Client: One isoleucine stands out on the target, a strand residue whose backbone and side chain both lie within the binding site. It belongs to a LytR/AlgR family response regulator from Bacteroidales, and the binder is a nanobody, numbered sequentially rather than by an antibody scheme.

Target: MKWFELLQQPQEEIESIFVKSDYKLIQVELKNILYIEGLKDYIKIYEENSPKPILSLMSMKSIEELLPASRFIRVHRSYIVQKDKIRIIDRGRIVFGKNYIPVSDSYKQIFQDFLNKRS

Starting nanobody: QVQLQESGGGLVQAGGSLRLSCAASGRTGILKAMGWFRQAPGKEREFVAAITRNGLMGYDADSVKGRFAISRDNAKNTVYLQMNSLKPEDTAVYYCAAAEEVGLYFTEGEVDYWGQGTQVTVSS

A model of the two together, with the target as the first chain:
């Protein structure tokens, strides 16, 4: 598996993914994603300038594998955030408007390393 | 190696505004974050706000978010704290702080360089 990743050539970044929602395939543009929240059997995809999240029957592991690791970072067993959308941190939480996304203990070092790379 | 010079403190009536400035000089290229702490009489020094070189901001939301805004001028290696709707509880010595590494919680222990402090007094 990891050797296949090493052979991947530079290519144009994917711009969208398809997810199944309400028995339809929905095209989701990556640039519009703020964060993804995991529920019991579903995920919610929260988009910029959209009042409602997209609900899809899939796991956090599955959506994490679809999303490019260069642009998305998992911060909690129930949360993935888009790196370039992070603007505010408040006492260890990522702030998206009125919503606060926790960074759990097992993800704290990875997230702190990410913060220091962006300096 | 890095020197921090604060300005903009003073006396202001409740409801008023002040803008603090902090200019960094010396080996500023090693700094990844700059910000502000404050210490009120009889209290521990506490985090107010910080900003990283690429513009990520941190605030203590319980006391200051919504009233204070941090910003930076990369060309001048200067950060600003705009303080609006000031309350007597904001009375403190405000210290500029700078760090070579970004922390998740912006604690005093993560600060590598301190300014001398500037007094802000908010009268009722």

Consultant: That is the target's Ile89. The nanobody's CDR2 pairs with its backbone, while CDR3 reaches the target helix bearing Lys108, Phe111 and Leu115. All structures and binding outcomes here are computed, not measured. Each round is compared with the baseline, the best design so far.

Client: What does p.Leu104Val + p.Tyr105Asp do in CDR3?

Consultant: The binder's Leu104 rests against the target's Lys108, Phe111 and Gln112, while its Tyr105 lies on Arg91 and Gly92 and hydrogen-bonds to Lys108. The variant ranks lower, with no reliable placement on the target. Shrinking both side chains probably sacrifices buried surface.

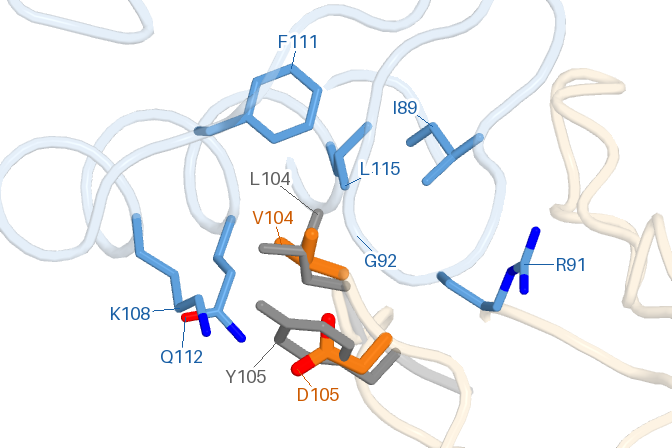
Close-up of p.Leu104Val + p.Tyr105Asp near the target's Arg91, Lys108 and Phe111, with old side chains gray, new ones orange and target residues blue. Here and below, any dashes link polar atoms that lie close in one sampled model; only those that persist from model to model count as bonds in the text.

Client: And p.Asn54Asp + p.Glu101Ile?

Consultant: Asn54, in CDR2, hydrogen-bonds to the backbone of the target's Arg118, and Glu101, in CDR3, touches the target's Asn116. This pair is inferior by the score, and its pose is uncertain. Aspartate lacks asparagine's hydrogen-bond donor, which could matter, though either mutation may be responsible.

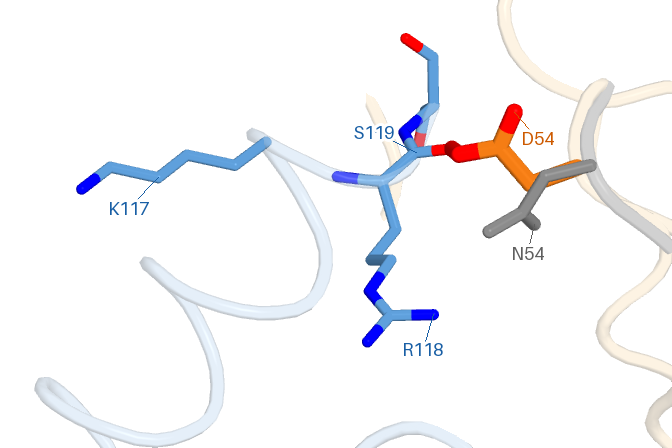
The p.Asn54Asp site beside the target's Lys117, Arg118 and Ser119.

Client: How about p.Gly55Met + p.Leu104Phe?

Consultant: Gly55, in CDR2, grazes the target's Arg87, and Leu104 sits on the helix. The design ranks far lower and has no dependable pose. Both mutations add bulk, so crowding is plausible.

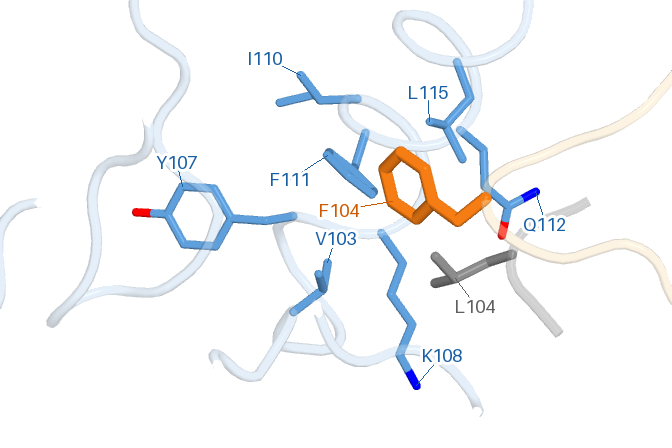
An overlay of p.Leu104Phe on the baseline pose, near the target's Lys108, Phe111 and Gln112.

Client: What happens with p.Leu56Met + p.Tyr105Gln?

Consultant: CDR2's Leu56 nestles against the target's Ile86, Arg87 and Ile89, while Tyr105 covers Arg91 and Gly92. By the score, the result is inferior. No binding mode emerges clearly; perhaps two flexible chains fit less snugly than a branched one and a ring.

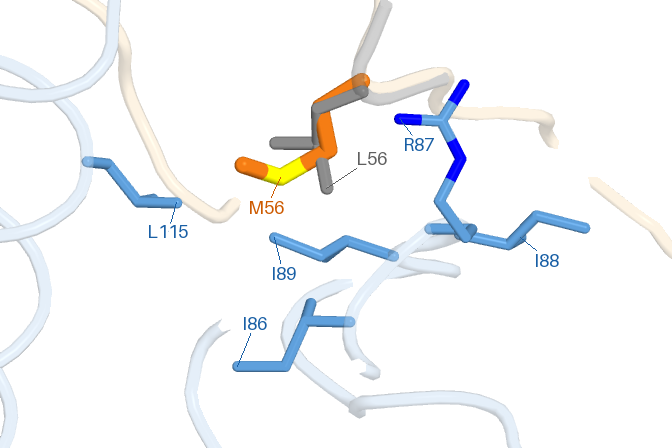
The p.Leu56Met site among the target's Ile86, Arg87 and Ile89.

Client: Next is p.Asn54Ser + p.Leu104Thr.

Consultant: These replace the residue bonded to the target's Arg118 and the leucine against its Phe111. The variant is far inferior by the score, with its position unresolved. Serine may be too short for that bond, and threonine too small and polar for the helix.

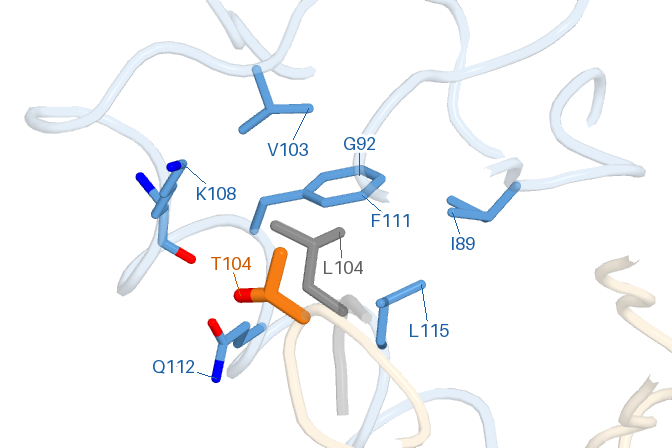
An overlay of p.Leu104Thr on the baseline pose, near the target's Val103, Lys108 and Phe111.

Client: What about p.Arg53Trp + p.Met57Gly in CDR2?

Consultant: Arg53 only brushes the target's Ser119, while Met57 makes backbone hydrogen bonds with its Arg87 and Ile89. This one ranks much lower, without a trustworthy pose. Glycine keeps those backbone groups but may loosen the paired strand, and the bulky tryptophan could also contribute.

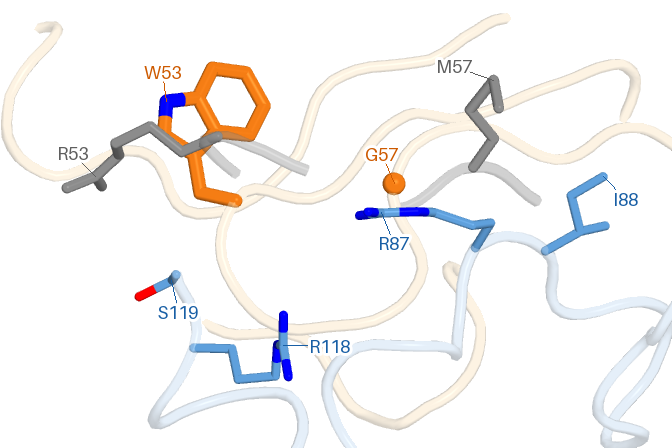
An overlay of p.Arg53Trp + p.Met57Gly on the baseline pose, with the target's Arg87, Ile88 and Ser119.

Client: And p.Leu104Met + p.Tyr105Asn?

Consultant: The original residues together span the target's Arg91, Gly92 and the helix around Lys108. The pair ranks below the baseline, and the complex is poorly defined. Methionine remains hydrophobic, but asparagine probably cannot replace the ring's broad surface.

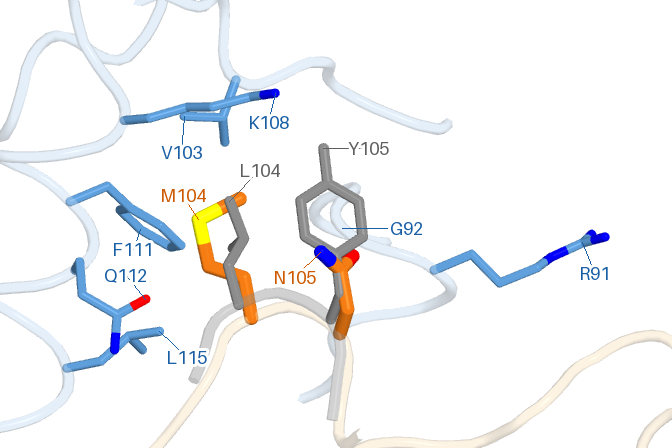
The p.Leu104Met + p.Tyr105Asn sites near the target's Arg91, Gly92 and Phe111.

Client: How does p.Asn54Arg + p.Tyr59His fare in CDR2?

Consultant: Asn54 bonds to the target's Arg118 backbone, and Tyr59 pairs backbone to backbone with its Ile89. The variant is superior by the score and becomes the baseline. Both bonds survive, while Arg54 now also lies along the target's Arg118 and Ser119, and His59 touches Ile88. The added packing probably helps, though the credit cannot be divided.

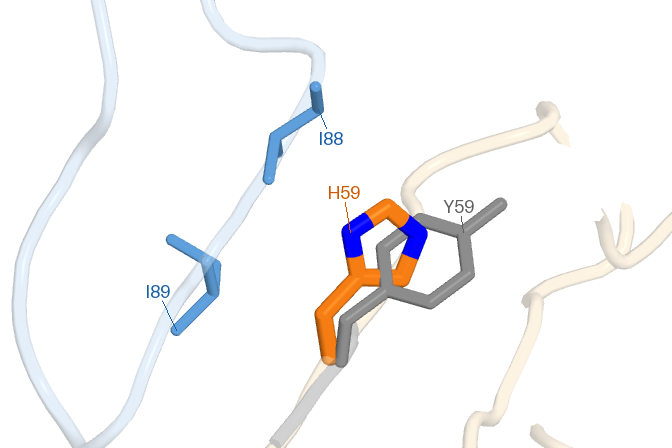
The p.Tyr59His site beside the target's Ile88 and Ile89.

Client: What comes of p.Arg53Tyr + p.Tyr105Gln?

Consultant: Arg53 skims the target's Ser119, while Tyr105 still covers Arg91 and Gly92 and bonds to Lys108. The design ranks far lower, and no pose is convincing. A polar replacement for Tyr105 again accompanies a loss, although the new ring at binder position 53 may share the blame.

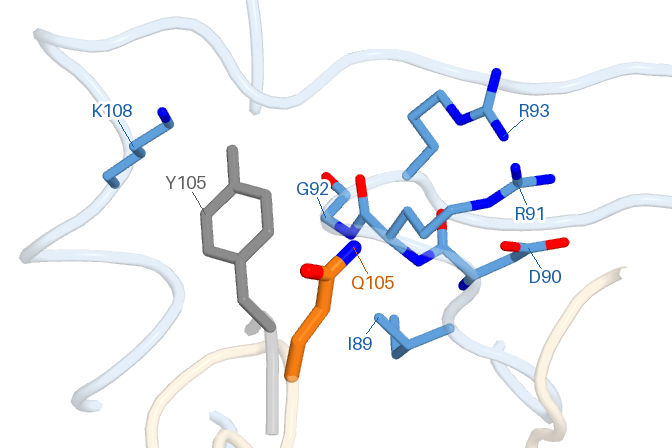
An overlay of p.Tyr105Gln on the baseline pose, near the target's Arg91, Gly92 and Lys108.

Client: And p.Arg54Leu + p.Leu104Tyr?

Consultant: Arg54 contacts the target's Arg118 and Ser119; Leu104 meets the helix and now shares a backbone hydrogen bond with Gly92. By the score this is far inferior, with no settled placement. Leucine lacks arginine's reach and hydrogen bonding, and a ring at binder position 104 may again be too large.

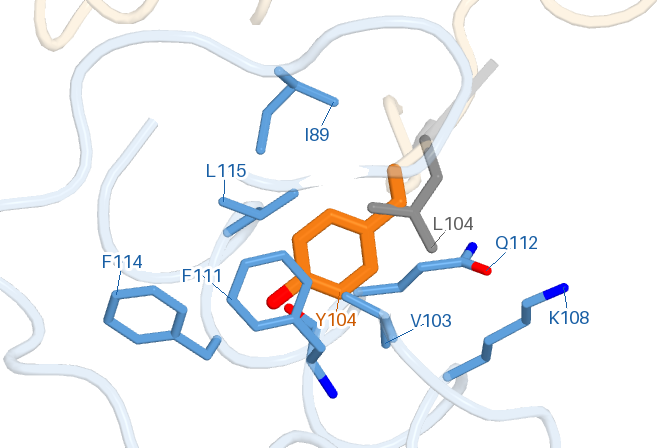
An overlay of p.Leu104Tyr on the baseline pose, near the target's Val103, Phe111 and Leu115.

Client: What about p.Leu56Gly + p.Glu101Phe?

Consultant: Leu56 now touches the target's Ile86, Arg87, Ile88, Ile89 and Leu115, and Glu101 leans on Asn116. The pair ranks far below the baseline. Its docking is uncertain, but glycine would presumably leave that hydrophobic patch unfilled, and phenylalanine may suit a polar neighbor poorly.

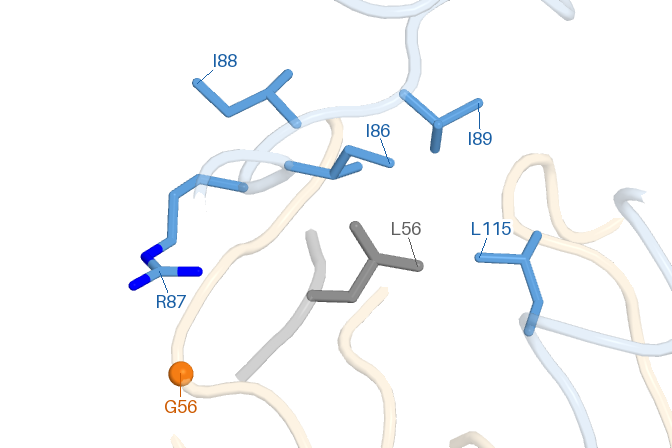
An overlay of p.Leu56Gly on the baseline pose, among the target's Ile86, Ile89 and Leu115.

Client: What does p.Gly58Ile do?

Consultant: Gly58, between the paired CDR2 residues, makes only glancing contact with the target's Ile89. The mutation ranks higher and is carried forward. Ile58 hardly touches the target either, so direct contact does not explain the gain. Elsewhere, His59 adds a backbone bond to the target's Arg91, and Leu104 reaches its Ile89 and Val103. The Leu104 bond to Gly92, the Tyr105 bond to Lys108 and the binder's Phe106 contact with Ile89 disappear. Isoleucine favors strand geometry and may steady the pairing.

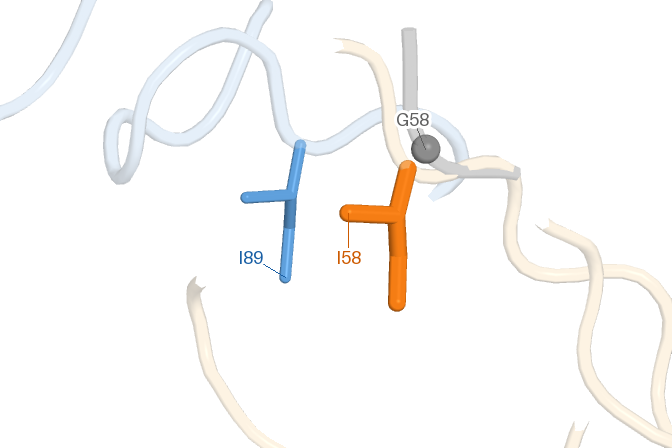
The p.Gly58Ile site beside the target's Ile89.

Client: How about p.Val102Ala + p.Gly103Val in CDR3?

Consultant: The binder's Val102 touches the target's Leu115 and bonds through its backbone to Asn116; the binder's Gly103 grazes Gln112 and Leu115. The score is essentially unchanged, so the baseline stays. Ala102 keeps the bond but loses Leu115, the new valine meets Gln112, and Tyr105 leaves Gly92. The gains and losses may cancel.

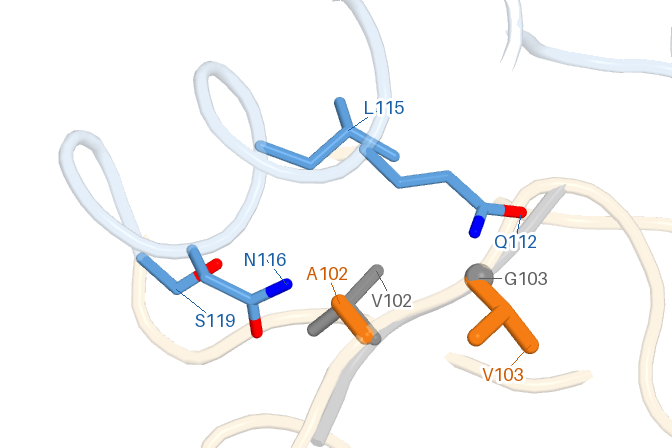
The p.Val102Ala + p.Gly103Val sites along the target's Gln112, Leu115 and Asn116.

Client: And p.Leu56Ile + p.Tyr105Phe?

Consultant: Leu56 occupies the patch between the target's Ile86, Ile89 and Leu115; Tyr105 covers Arg91 and Gly92 and now bonds to the Arg91 backbone. This design is far superior by the score and takes over as baseline. Ile56 keeps the target's Ile86, Ile88 and Ile89, trading Arg87 and Leu115 for Phe114. Phe105 retains the ring contacts without the hydrogen bond. The binder's Arg54 gains the target's Phe114 and Leu115, while its Lys32, in CDR1, leaves Ser119. Better hydrophobic fit is the likely reason, though neither mutation is isolated.

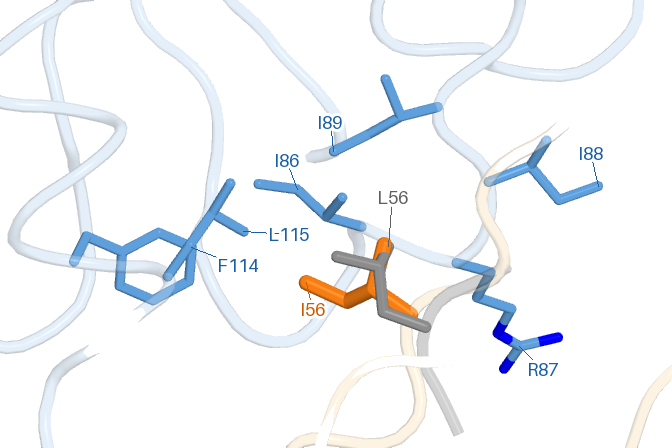
The p.Leu56Ile site among the target's Ile86, Ile88, Ile89 and Phe114.

Client: What happens with p.Ile56Thr?

Consultant: Ile56 sits against the target's Ile86, Ile88, Ile89 and Phe114. The variant ranks far lower. Thr56 keeps only Ile89, and Arg54 loses the target's Phe114 and Leu115. Threonine branches similarly but is smaller and polar, so this single mutation suggests that the patch needs hydrophobic bulk.

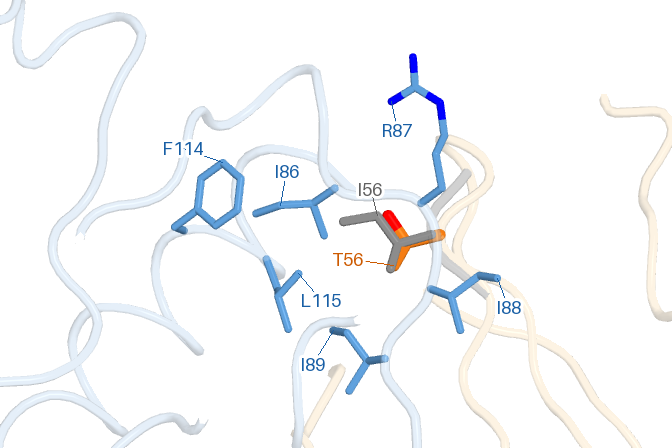
The p.Ile56Thr site near the target's Ile86, Ile89 and Phe114.

Client: And p.Gly29Arg in CDR1?

Consultant: Gly29 has no consistent contact with the target. The mutation ranks about level and is not kept. Arg29 finds no lasting partner either, which probably explains the indifference, although the binder's Glu101 loses a hydrogen bond that it makes to the target's Asn116 in the baseline.

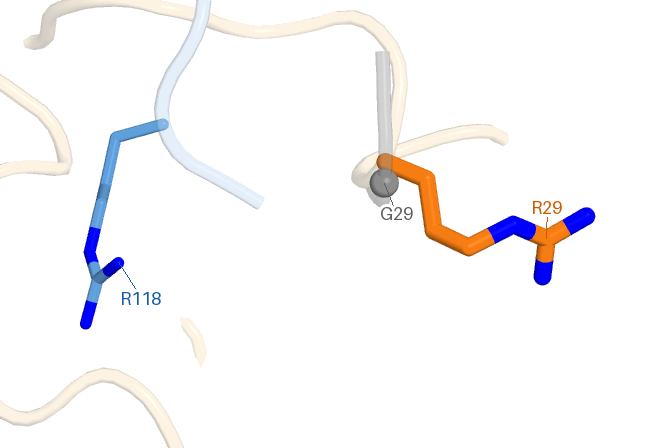
The p.Gly29Arg site, shown with the target's Arg118.

Client: What about p.Ile56Val + p.Leu104Met?

Consultant: Ile56 fills the patch beside the target's Phe114, and Leu104 contacts its Ile89, Val103, Lys108 and Phe111. The pair is inferior by the score. Val56 gives up Ile88 and Phe114 while gaining Leu115, Met104 loses Ile89, and Glu101 loses its bond to Asn116. Both replacements are hydrophobic, so shape and size appear to matter too.

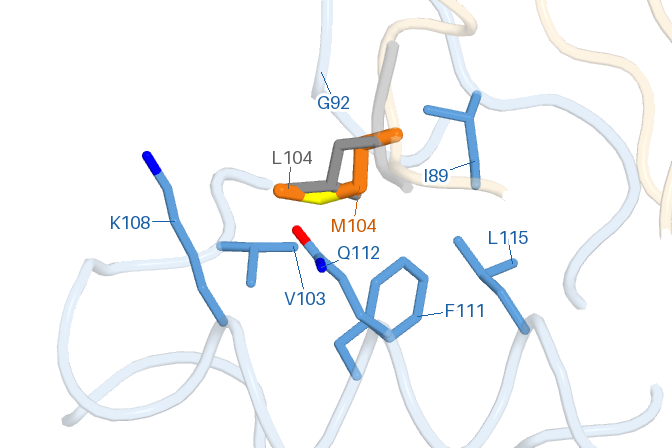
The p.Leu104Met site near the target's Ile89, Val103 and Phe111.

Client: How does p.Gly103Lys + p.Phe105Ile fare?

Consultant: The binder's Gly103 skims the target's Gln112 and Leu115, and Phe105 lies on Arg91 and Gly92. The result roughly ties with the baseline, which stays. Lys103 only brushes Gln112, and Ile105 keeps Arg91 alone. The binder's Val102 and Leu104 gain packing on Asn116 and Gln112 respectively, while Arg54 loses Phe114 and Leu115, and Ile56 loses Ile88. Binder position 105 may therefore need a nonpolar surface more than a ring.

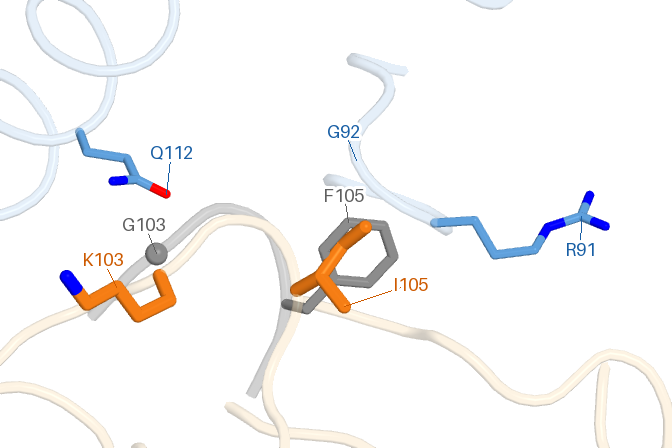
The p.Gly103Lys + p.Phe105Ile sites near the target's Arg91, Gly92 and Gln112.

Client: Which design is best overall?

Consultant: The one carrying p.Asn54Arg + p.Leu56Ile + p.Gly58Ile + p.Tyr59His + p.Tyr105Phe. It ranks far higher than the start, and its interface is confidently predicted.

Final nanobody: QVQLQESGGGLVQAGGSLRLSCAASGRTGILKAMGWFRQAPGKEREFVAAITRRGIMIHDADSVKGRFAISRDNAKNTVYLQMNSLKPEDTAVYYCAAAEEVGLFFTEGEVDYWGQGTQVTVSS

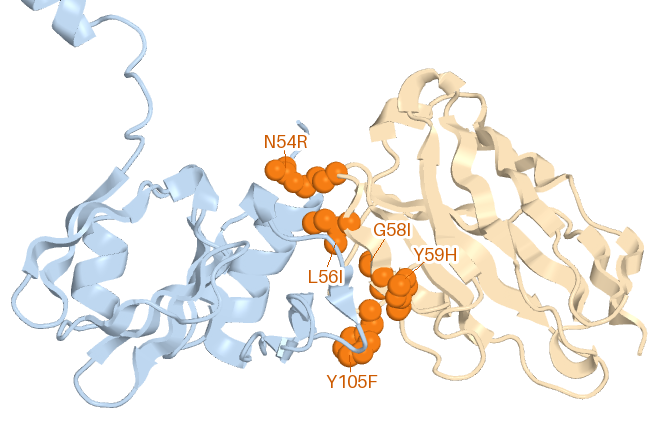
The whole final complex, with the target pale blue, the binder pale orange and the side chains that differ from the start as orange spheres.

Client: So what does this target want from a binder?

Consultant: The predictions favor strand pairing flanked by closely fitted hydrophobic side chains. The binder's Met57 and His59 pair with the backbone of the target's Arg87, Ile89 and Arg91, with strand-favoring Ile58 between them. Binder position 56 does best as isoleucine against the target's Ile86, Ile88, Ile89 and Phe114. Position 104 favors leucine against Ile89, Val103, Lys108 and Phe111; every replacement ranks lower, though always alongside another mutation. Position 105 favors a sizable nonpolar group, such as phenylalanine, over Arg91 and Gly92.

Around that core, the binder's long Arg54 reaches the target's Phe114 and Leu115, and its Glu101 and Val102 hydrogen-bond to Asn116. Framework Asp62 forms a salt bridge with the target's Arg91, although the binder's Lys65 puts a like charge nearby. Binder positions 29 and 103 appear tolerant.

The predictions argue most directly against a small or polar residue at binder position 56. With less certainty, since the mutations come in pairs, they also discourage rings at 53, 101 or 104, shorter replacements for Arg54, methionine at 55, glycine at 57, and aspartate, asparagine or glutamine at 105.